# Reading a minibinder interface with uS17

A tryptophan sits beside a histidine in one of the loops that form this site on uS17, a small ribosomal subunit protein from Thermoprotei. Facing those loops is a 93-residue helical minibinder. Every structure and binding outcome here is a prediction, with no measured affinity behind it.

Target: MEVKNIGIPHVLPPASVCDDPLCPWHGHLKVRLKLLEVTVEKVRMHKAAVVIHEWLHYIRKYNRYERRRKRMRVRVPECIEVKPGDKVIIAETRPLSKTIAWVVIGKKEDVVEWKAKHETLQA

Starting binder: DSYREYRRMMMERIAELARKSSPALARELLRVLRSRRGRRRLRRELRRIARENRGLAFNVMYYVMHYGYYDPSRVDEGIDELLRFLEEKLAGQ

Folding the sequences together gives this model.
């Protein structure tokens, strides 16, 4: 049994263990410190999901913010169960496929103060 | 403060996993954490526990390694805290 620090502070490991080689917790996949809070829209069959990332974009001309959103495809490790509507934290990885370069590291409730101190809604 | 909350969440996760395991396995975990020999051989002891409950073993080792990340000289203090927490949470049930 090998336990490693995935390099992300204040994230609880999953309750279960998997044998997925691309699991950041139990496999060899390395993750970067670029994290996003996203909402699960749809779960796919082979360890993938479609998520929605929303943010505020500053519009200089009108001196105000506009809500922006983007659909993303992400990998979901076997040890993390997600369903539509769940809020999860994803971390950037190397490209895992043509459309996937992010992996779920945990649900929002399992991450304490994941928000960067400099996390502001801005563009 | 946020470290304190994170530590509490880790201990709650471990307590829940121990509660869902067999009473014998939970007692074995407590025995390992109480003893100096068990702590020095922790990885070996947790490998045995993992035969029955991989999640419990993984989360305990993660707690110990993560606690030592902040202050390696206080690892035993961290294990003492976990032990007290588990004794409280498991004794009532």
């Amino acid at each position: 049994m090998e336990v490693k620090n995935i390099g992300i502070p204040h994230v609880l490991p999953p309750a279960s263990v998997c044998d997925d080689p691309l699991c950041p917790w139990h496999g060899h996949l390395k993750v970067r410190l670029k994290l996003l809070e996203v909402t699960v829209e749809k779960v796919r069959m082979h360890k993938a999901a479609v998520v929605i990332h929303e943010w505020l974009h500053y519009i200089r001309k009108y001196n105000r913010y506009e809500r922006r959103r983007k659909r993303m495809r992400v990998r979901v490790p076997e040890c993390i169960e997600v369903k539509p509507g769940d809020k999860v934290i994803i971390a950037e990885t190397r490209p895992l496929s043509k459309t996937i370069a992010w992996v779920v590291i945990g649900k929002k409730e399992d991450v304490v103060e994941w928000k960067a101190k400099h996390e502001t809604l801005q563009a | 403060d946020s470290y304190r909350e994170y530590r509490r969440m880790m201990m709650e996760r471990i307590a829940e996993l121990a509660r869902k395991s067999s009473p014998a396995l939970a007692r074995e975990l407590l025995r390992v954490l109480r003893s100096r020999r068990g702590r020095r051989r922790l990885r070996r002891e947790l490998r045995r526990i993992a035969r029955e409950n991989r999640g419990l073993a993984f989360n305990v080792m993660y707690y110990v390694m993560h606690y030592g990340y902040y202050d390696p000289s206080r690892v035993d203090e961290g294990i003492d805290e976990l032990l007290r927490f588990l004794e409280e949470k498991l004794a009532g049930q």

Each round makes swaps in the parent, the leading binder at that point. Residues belong to the binder unless marked as the target's.

## Round 1

Q: The R54→V/Y70→N variant and the parent bind about equally. True or false?

A: False; the variant is predicted to bind far worse. In the parent's helix 4, R54 rests against target V17 and forms a salt bridge with target D19, while Y70 hydrogen-bonds to target H10. The variant cannot be placed reliably. Shorter side chains may fall short of these partners, but we cannot separate the two swaps.

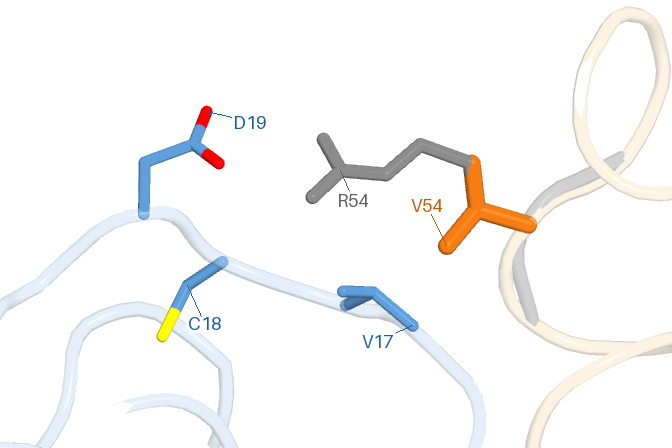
R54→V overlaid on the parent's pose near target V17 and D19, with the old side chain gray, the new one orange and target residues blue. Each close-up shows one of several predicted models, with close polar atoms joined by dashes; the description keeps to bonds found in a majority of the models.

## Round 2

Q: Suppose the parent acquires M9→W/L17→F. Which way does binding move?

A: Sharply downward, the prediction says. On helix 1, M9 lies against target L12, D110 and V112, and L17 meets target A15. No convincing complex emerges, perhaps because rigid rings crowd spaces that suit more pliable side chains.

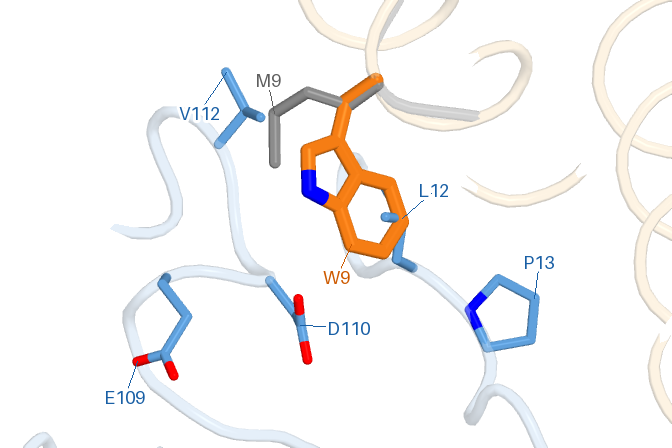
M9→W overlaid on the parent's pose near target L12, D110 and V112.

## Round 3

Q: In which direction does R54→L/M61→V shift affinity?

A: Downward; predicted affinity drops. L54 keeps target V17 and reaches target M1, but has no charge to pair with target D19. V61 still touches target V3. The lost salt bridge or the shorter side chain at 61 could be responsible.

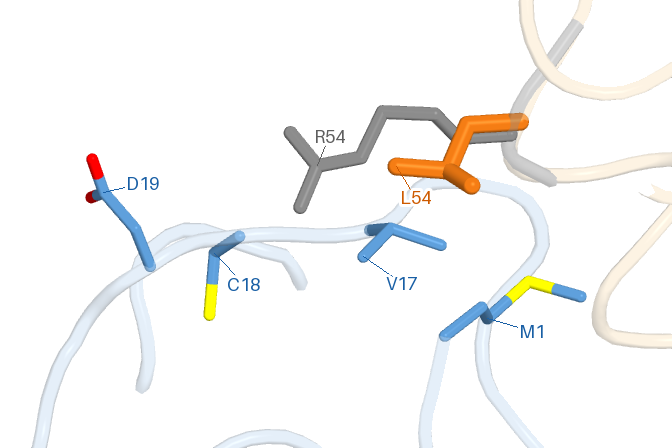
R54→L with target M1, V17 and D19.

## Round 4

Q: What does A57→I/Y69→L do to complex formation?

A: Complex formation is predicted to be favored, and this variant becomes the parent. On helix 4, isoleucine offers target M1 more nonpolar surface than alanine does. Y69 has no consistent partner, whereas L69 meets target N5. M65 also picks up target K4 and N5, though S2 loses its hydrogen bond to target E113. A closer fit along the target's N-terminus plausibly explains the gain, which belongs to the pair.

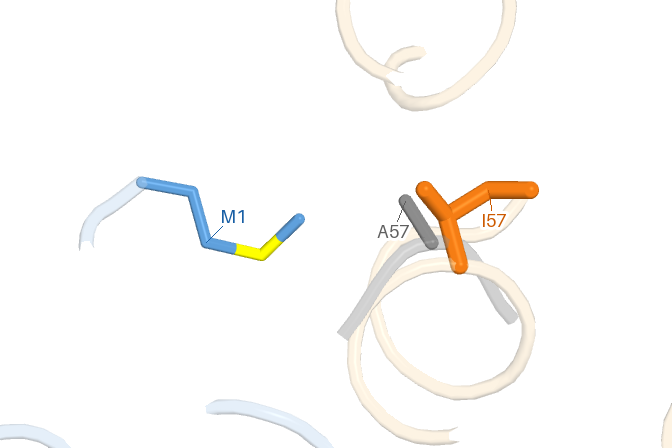
A57→I beside target M1.

## Round 5

Q: Does Y6→I/L17→F give the target a stronger partner than the parent?

A: No, a much weaker one is predicted. I6 retains the tyrosine's neighbors, target H10, V11, L12 and V112, but lacks the hydroxyl to bond with the backbone of target V11. F17 still meets target A15. R43 gains a backbone hydrogen bond to target M1, while N59 loses one to target P14. Keeping the same neighbors may not be enough when their polar partners go.

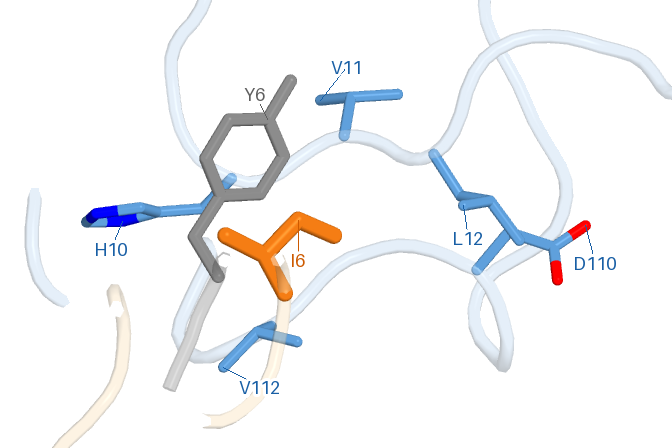
Y6→I among target H10, V11, L12 and V112.

## Round 6

Q: S2→Y/G55→I leaves binding about where it is. True or false?

A: False; predicted binding is far worse. In the parent, S2 touches target W114, and G55 on helix 4 just grazes target A15, S16 and V17. The variant finds no dependable binding arrangement. Both swaps add bulk, which may hold the chains apart.

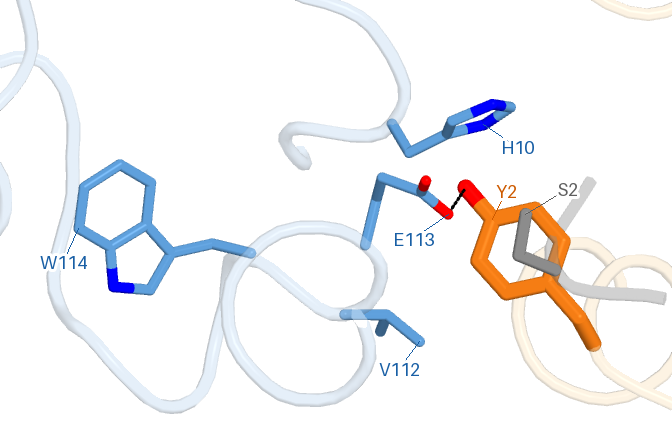
S2→Y near target V112, E113 and W114.

## Round 7

Q: If the parent takes on E5→I/F58→Y, where does binding go?

A: Probably nowhere; the prediction stays flat, and we keep the parent. I5 touches target V112 as the glutamate does. Y58 preserves the ring's contacts with target M1, V3, P13, V17 and H26, adding a hydrogen bond to the backbone of target W25. That bond may only repay the cost of taking a hydroxyl out of water.

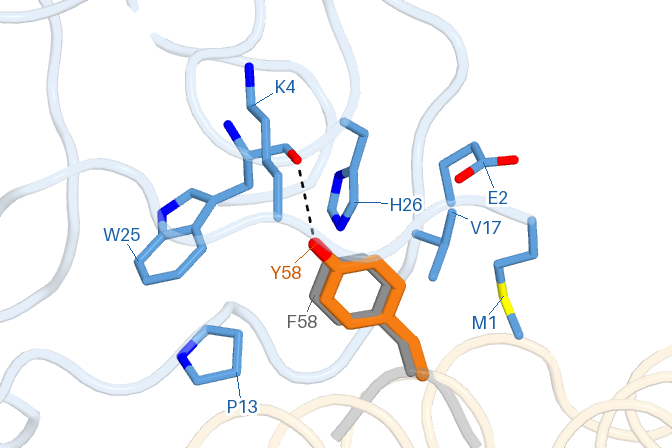
F58→Y with target M1, P13, V17, W25 and H26.

## Round 8

Q: Which way does L56→M/F58→L move affinity?

A: Downward; a large drop is predicted. Neither residue at 56 engages the target consistently. L58 keeps target M1, V3 and V17 but gives up target P13 and H26, and M65 loses target K4. The likely inference is that spanning this patch takes an aromatic ring.

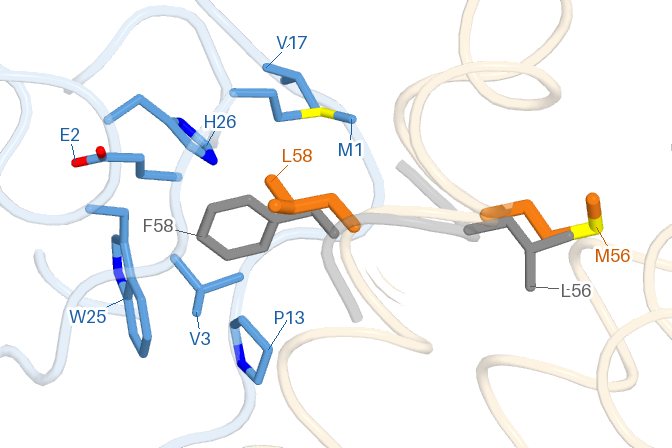
F58→L and L56→M, shown with target M1, V3, P13, V17 and H26.

## Round 9

Q: How does complex formation respond to M9→D/R54→N?

A: It is predicted to be strongly disfavored, with no trustworthy placement of the binder. Aspartate would put a negative charge near target D110 and remove methionine's nonpolar cover from target L12 and V112. Asparagine cannot form the salt bridge to target D19. Either could contribute.

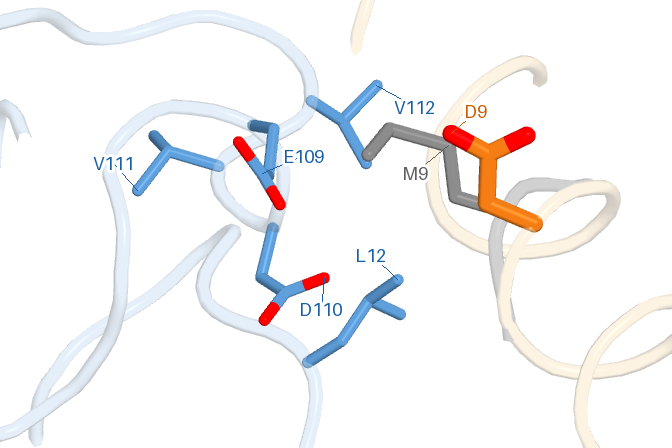
M9→D near target L12, D110 and V112.

## Round 10

Q: Would Y3→E make a stronger partner for the target?

A: Yes, a stronger one is predicted, and it becomes the parent. Y3, near the start of helix 1, only brushes target H10, whereas E3 hydrogen-bonds to it. Y62 also gains target N5. This swap stands alone, so it earns the credit, probably because a carboxylate is a good acceptor for histidine.

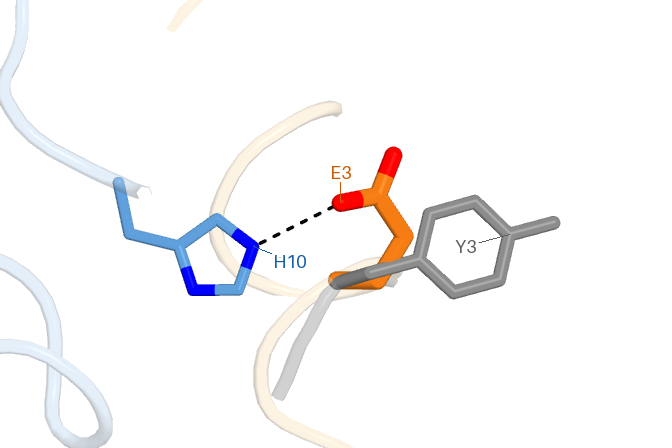
Y3→E beside target H10.

## Round 11

Q: The E3→D/F58→K variant matches the parent in binding. True or false?

A: False; it is predicted to bind worse. D3 keeps the bond to target H10. K58 bonds to the backbone of target E2 but loses target P13 and W25. Elsewhere, gains such as a salt bridge from E5 to target K115 accompany losses such as Y6 leaving target L12. The missing ring is again a reasonable suspect.

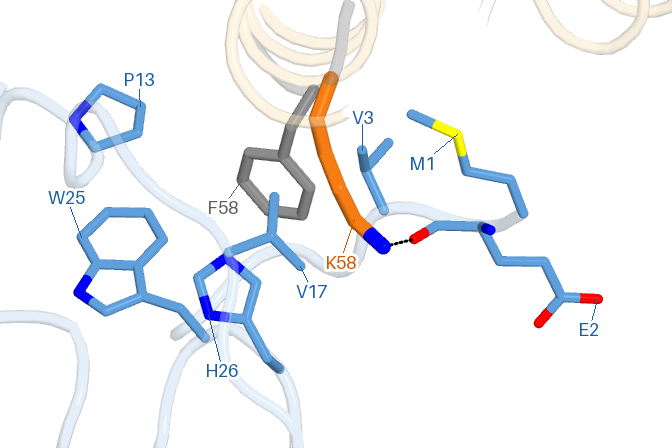
F58→K with target E2, P13, W25 and H26.

## Round 12

Q: Imagine the parent with E3→Y/S73→D. Which way does binding go?

A: Downward, most likely, by the prediction. Tyrosine leans against target H10 without the glutamate's hydrogen bond. Position 73, in a loop, has no regular target contact either way. Undoing round 10 probably accounts for the decline.

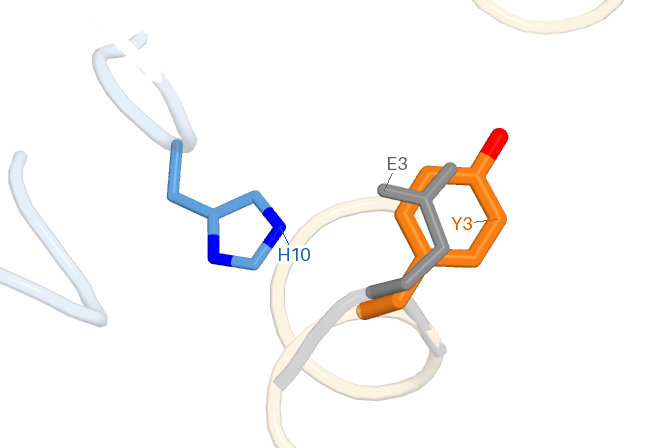
E3→Y beside target H10.

## Round 13

Q: What shift in affinity follows E3→Y/G55→A?

A: A steep fall is predicted. The bond to target H10 goes again, and A55 now presses against target S16. R13 gains target A15, but L17 loses it, F58 loses target V17, and N59 loses its side-on contact with target P13. The fall exceeds that of round 12, suggesting that even a methyl at 55 disturbs the fit.

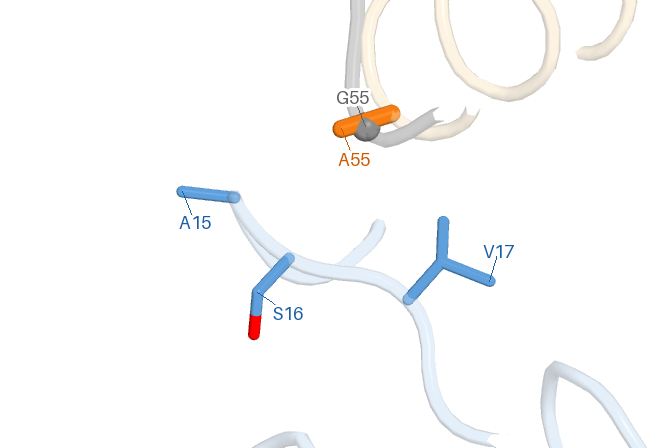
G55→A against target A15, S16 and V17.

## Round 14

Q: What effect does A50→M/L69→E have on complex formation?

A: The complex is predicted to be much less favored. A50, on helix 3, skims target M1, and M50 has no lasting contact. E69 replaces leucine's packing against target N5 with a hydrogen bond. E5 gains target K115 and R13 gains target A15, while Y6 loses target L12 and N59 slips off target P13. These contacts do not readily explain so large a drop.

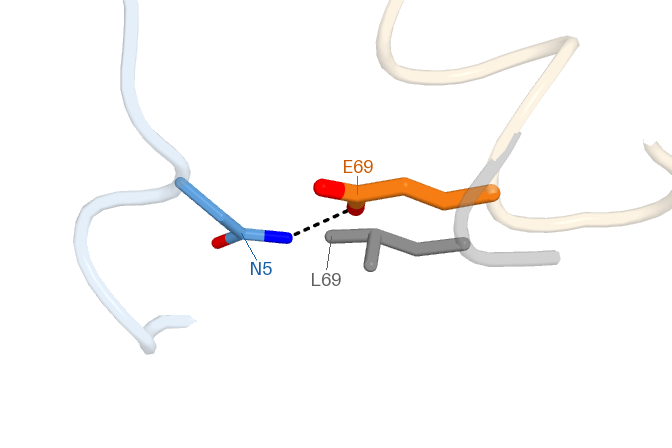
L69→E beside target N5.

## Round 15

Q: Does M10→I/R54→H offer the target a stronger partner?

A: No, an equivalent one is predicted, so the parent stays. I10, on helix 1, keeps target L12 and adds target P13. H54 touches target M1 and V17 without the salt bridge to target D19. That bridge therefore looks dispensable here, although the added packing may be compensating.

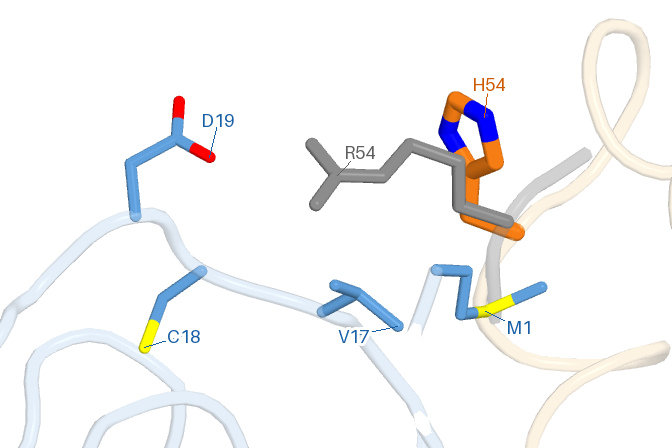
R54→H with target M1, V17 and D19.

## Round 16

Q: E3→G/G55→N binds about as well as the parent. True or false?

A: False; weaker binding is predicted. G3 hardly reaches target H10. N55 meets target A15 and S16 and bonds to the backbone of target V17, while N59 gains a backbone bond to target A15. However, R13 loses its salt bridge to target D110, and L17 loses target A15. The decline is milder than with alanine at 55, so size alone seems not to govern that position.

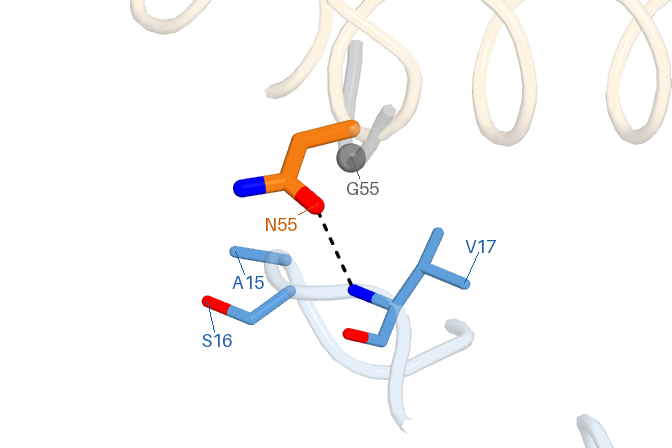
G55→N with target A15, S16 and V17.

## Round 17

Q: Give the parent M10→I/N59→W. Where does binding head?

A: Far downward, in the prediction. W59, on helix 4, spreads across target L12 through A15, retaining the backbone bond to target P14 and adding one to target A15. Yet I10 now scarcely meets target L12, and R13, though it gains target A15, loses target L12, its bond to target P13 and its salt bridge to target D110. Since round 15 tolerates I10, the tryptophan probably displaces R13.

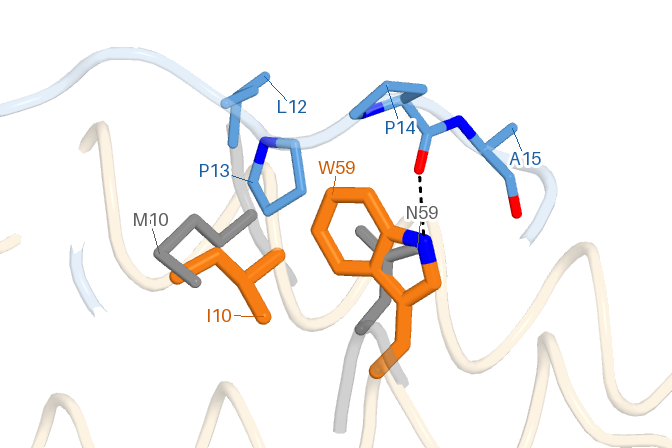
N59→W and M10→I with target L12, P13, P14 and A15.

## Round 18

Q: In which direction does E88→R push affinity?

A: Downward; predicted affinity drops greatly, and no reliable complex is found. E88, on helix 5, has no sustained contact with the target, so contacts do not explain this. Reversing its charge might unsettle the binder's own fold.

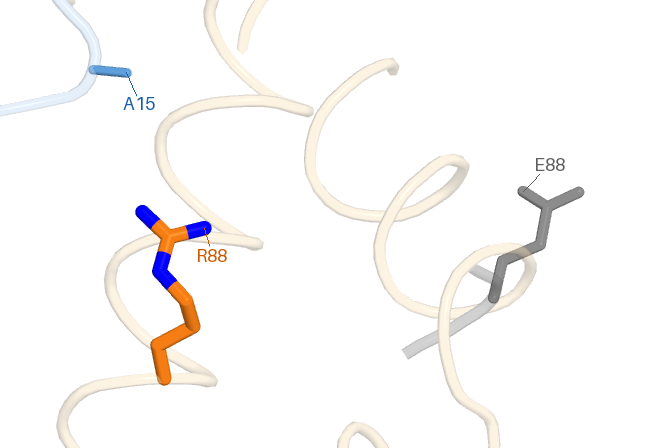
E88→R overlaid on the parent's pose, with target A15.

## What the target wants

The best design is that of round 10, carrying Y3→E/A57→I/Y69→L. It is predicted to bind far better than the starting binder, with a confidently modelled interface.

Final binder: DSEREYRRMMMERIAELARKSSPALARELLRVLRSRRGRRRLRRELRRIARENRGLIFNVMYYVMHYGLYDPSRVDEGIDELLRFLEEKLAGQ

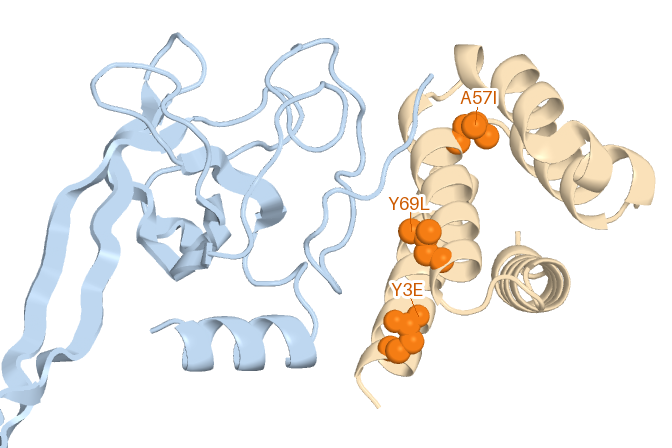
The final complex, with the target pale blue, the binder pale orange and the changed side chains as orange spheres.

On helix 1, the predictions favor a glutamate at 3 for target H10, tyrosine at 6 to bond with the backbone of target V11, and a flexible nonpolar residue at 9 against target L12 and V112. They also favor leaving R13 room to reach target P13 and D110.

On helix 4, they favor an aromatic ring at 58, reaching toward target W25, and nonpolar side chains at 57, 61, 65 and 69 along the target's N-terminus. Glycine at 55 and asparagine at 59 suit the target loop from P13 to V17, while 54 appears to accept arginine or histidine.

The predictions argue against added bulk at 9, 55 or 59, an acid beside target D110, removing the ring at 58, and reversing the charge at 88. Most of these preferences come from paired swaps and remain inferences; only those at 3 and 88 rest on a swap made alone.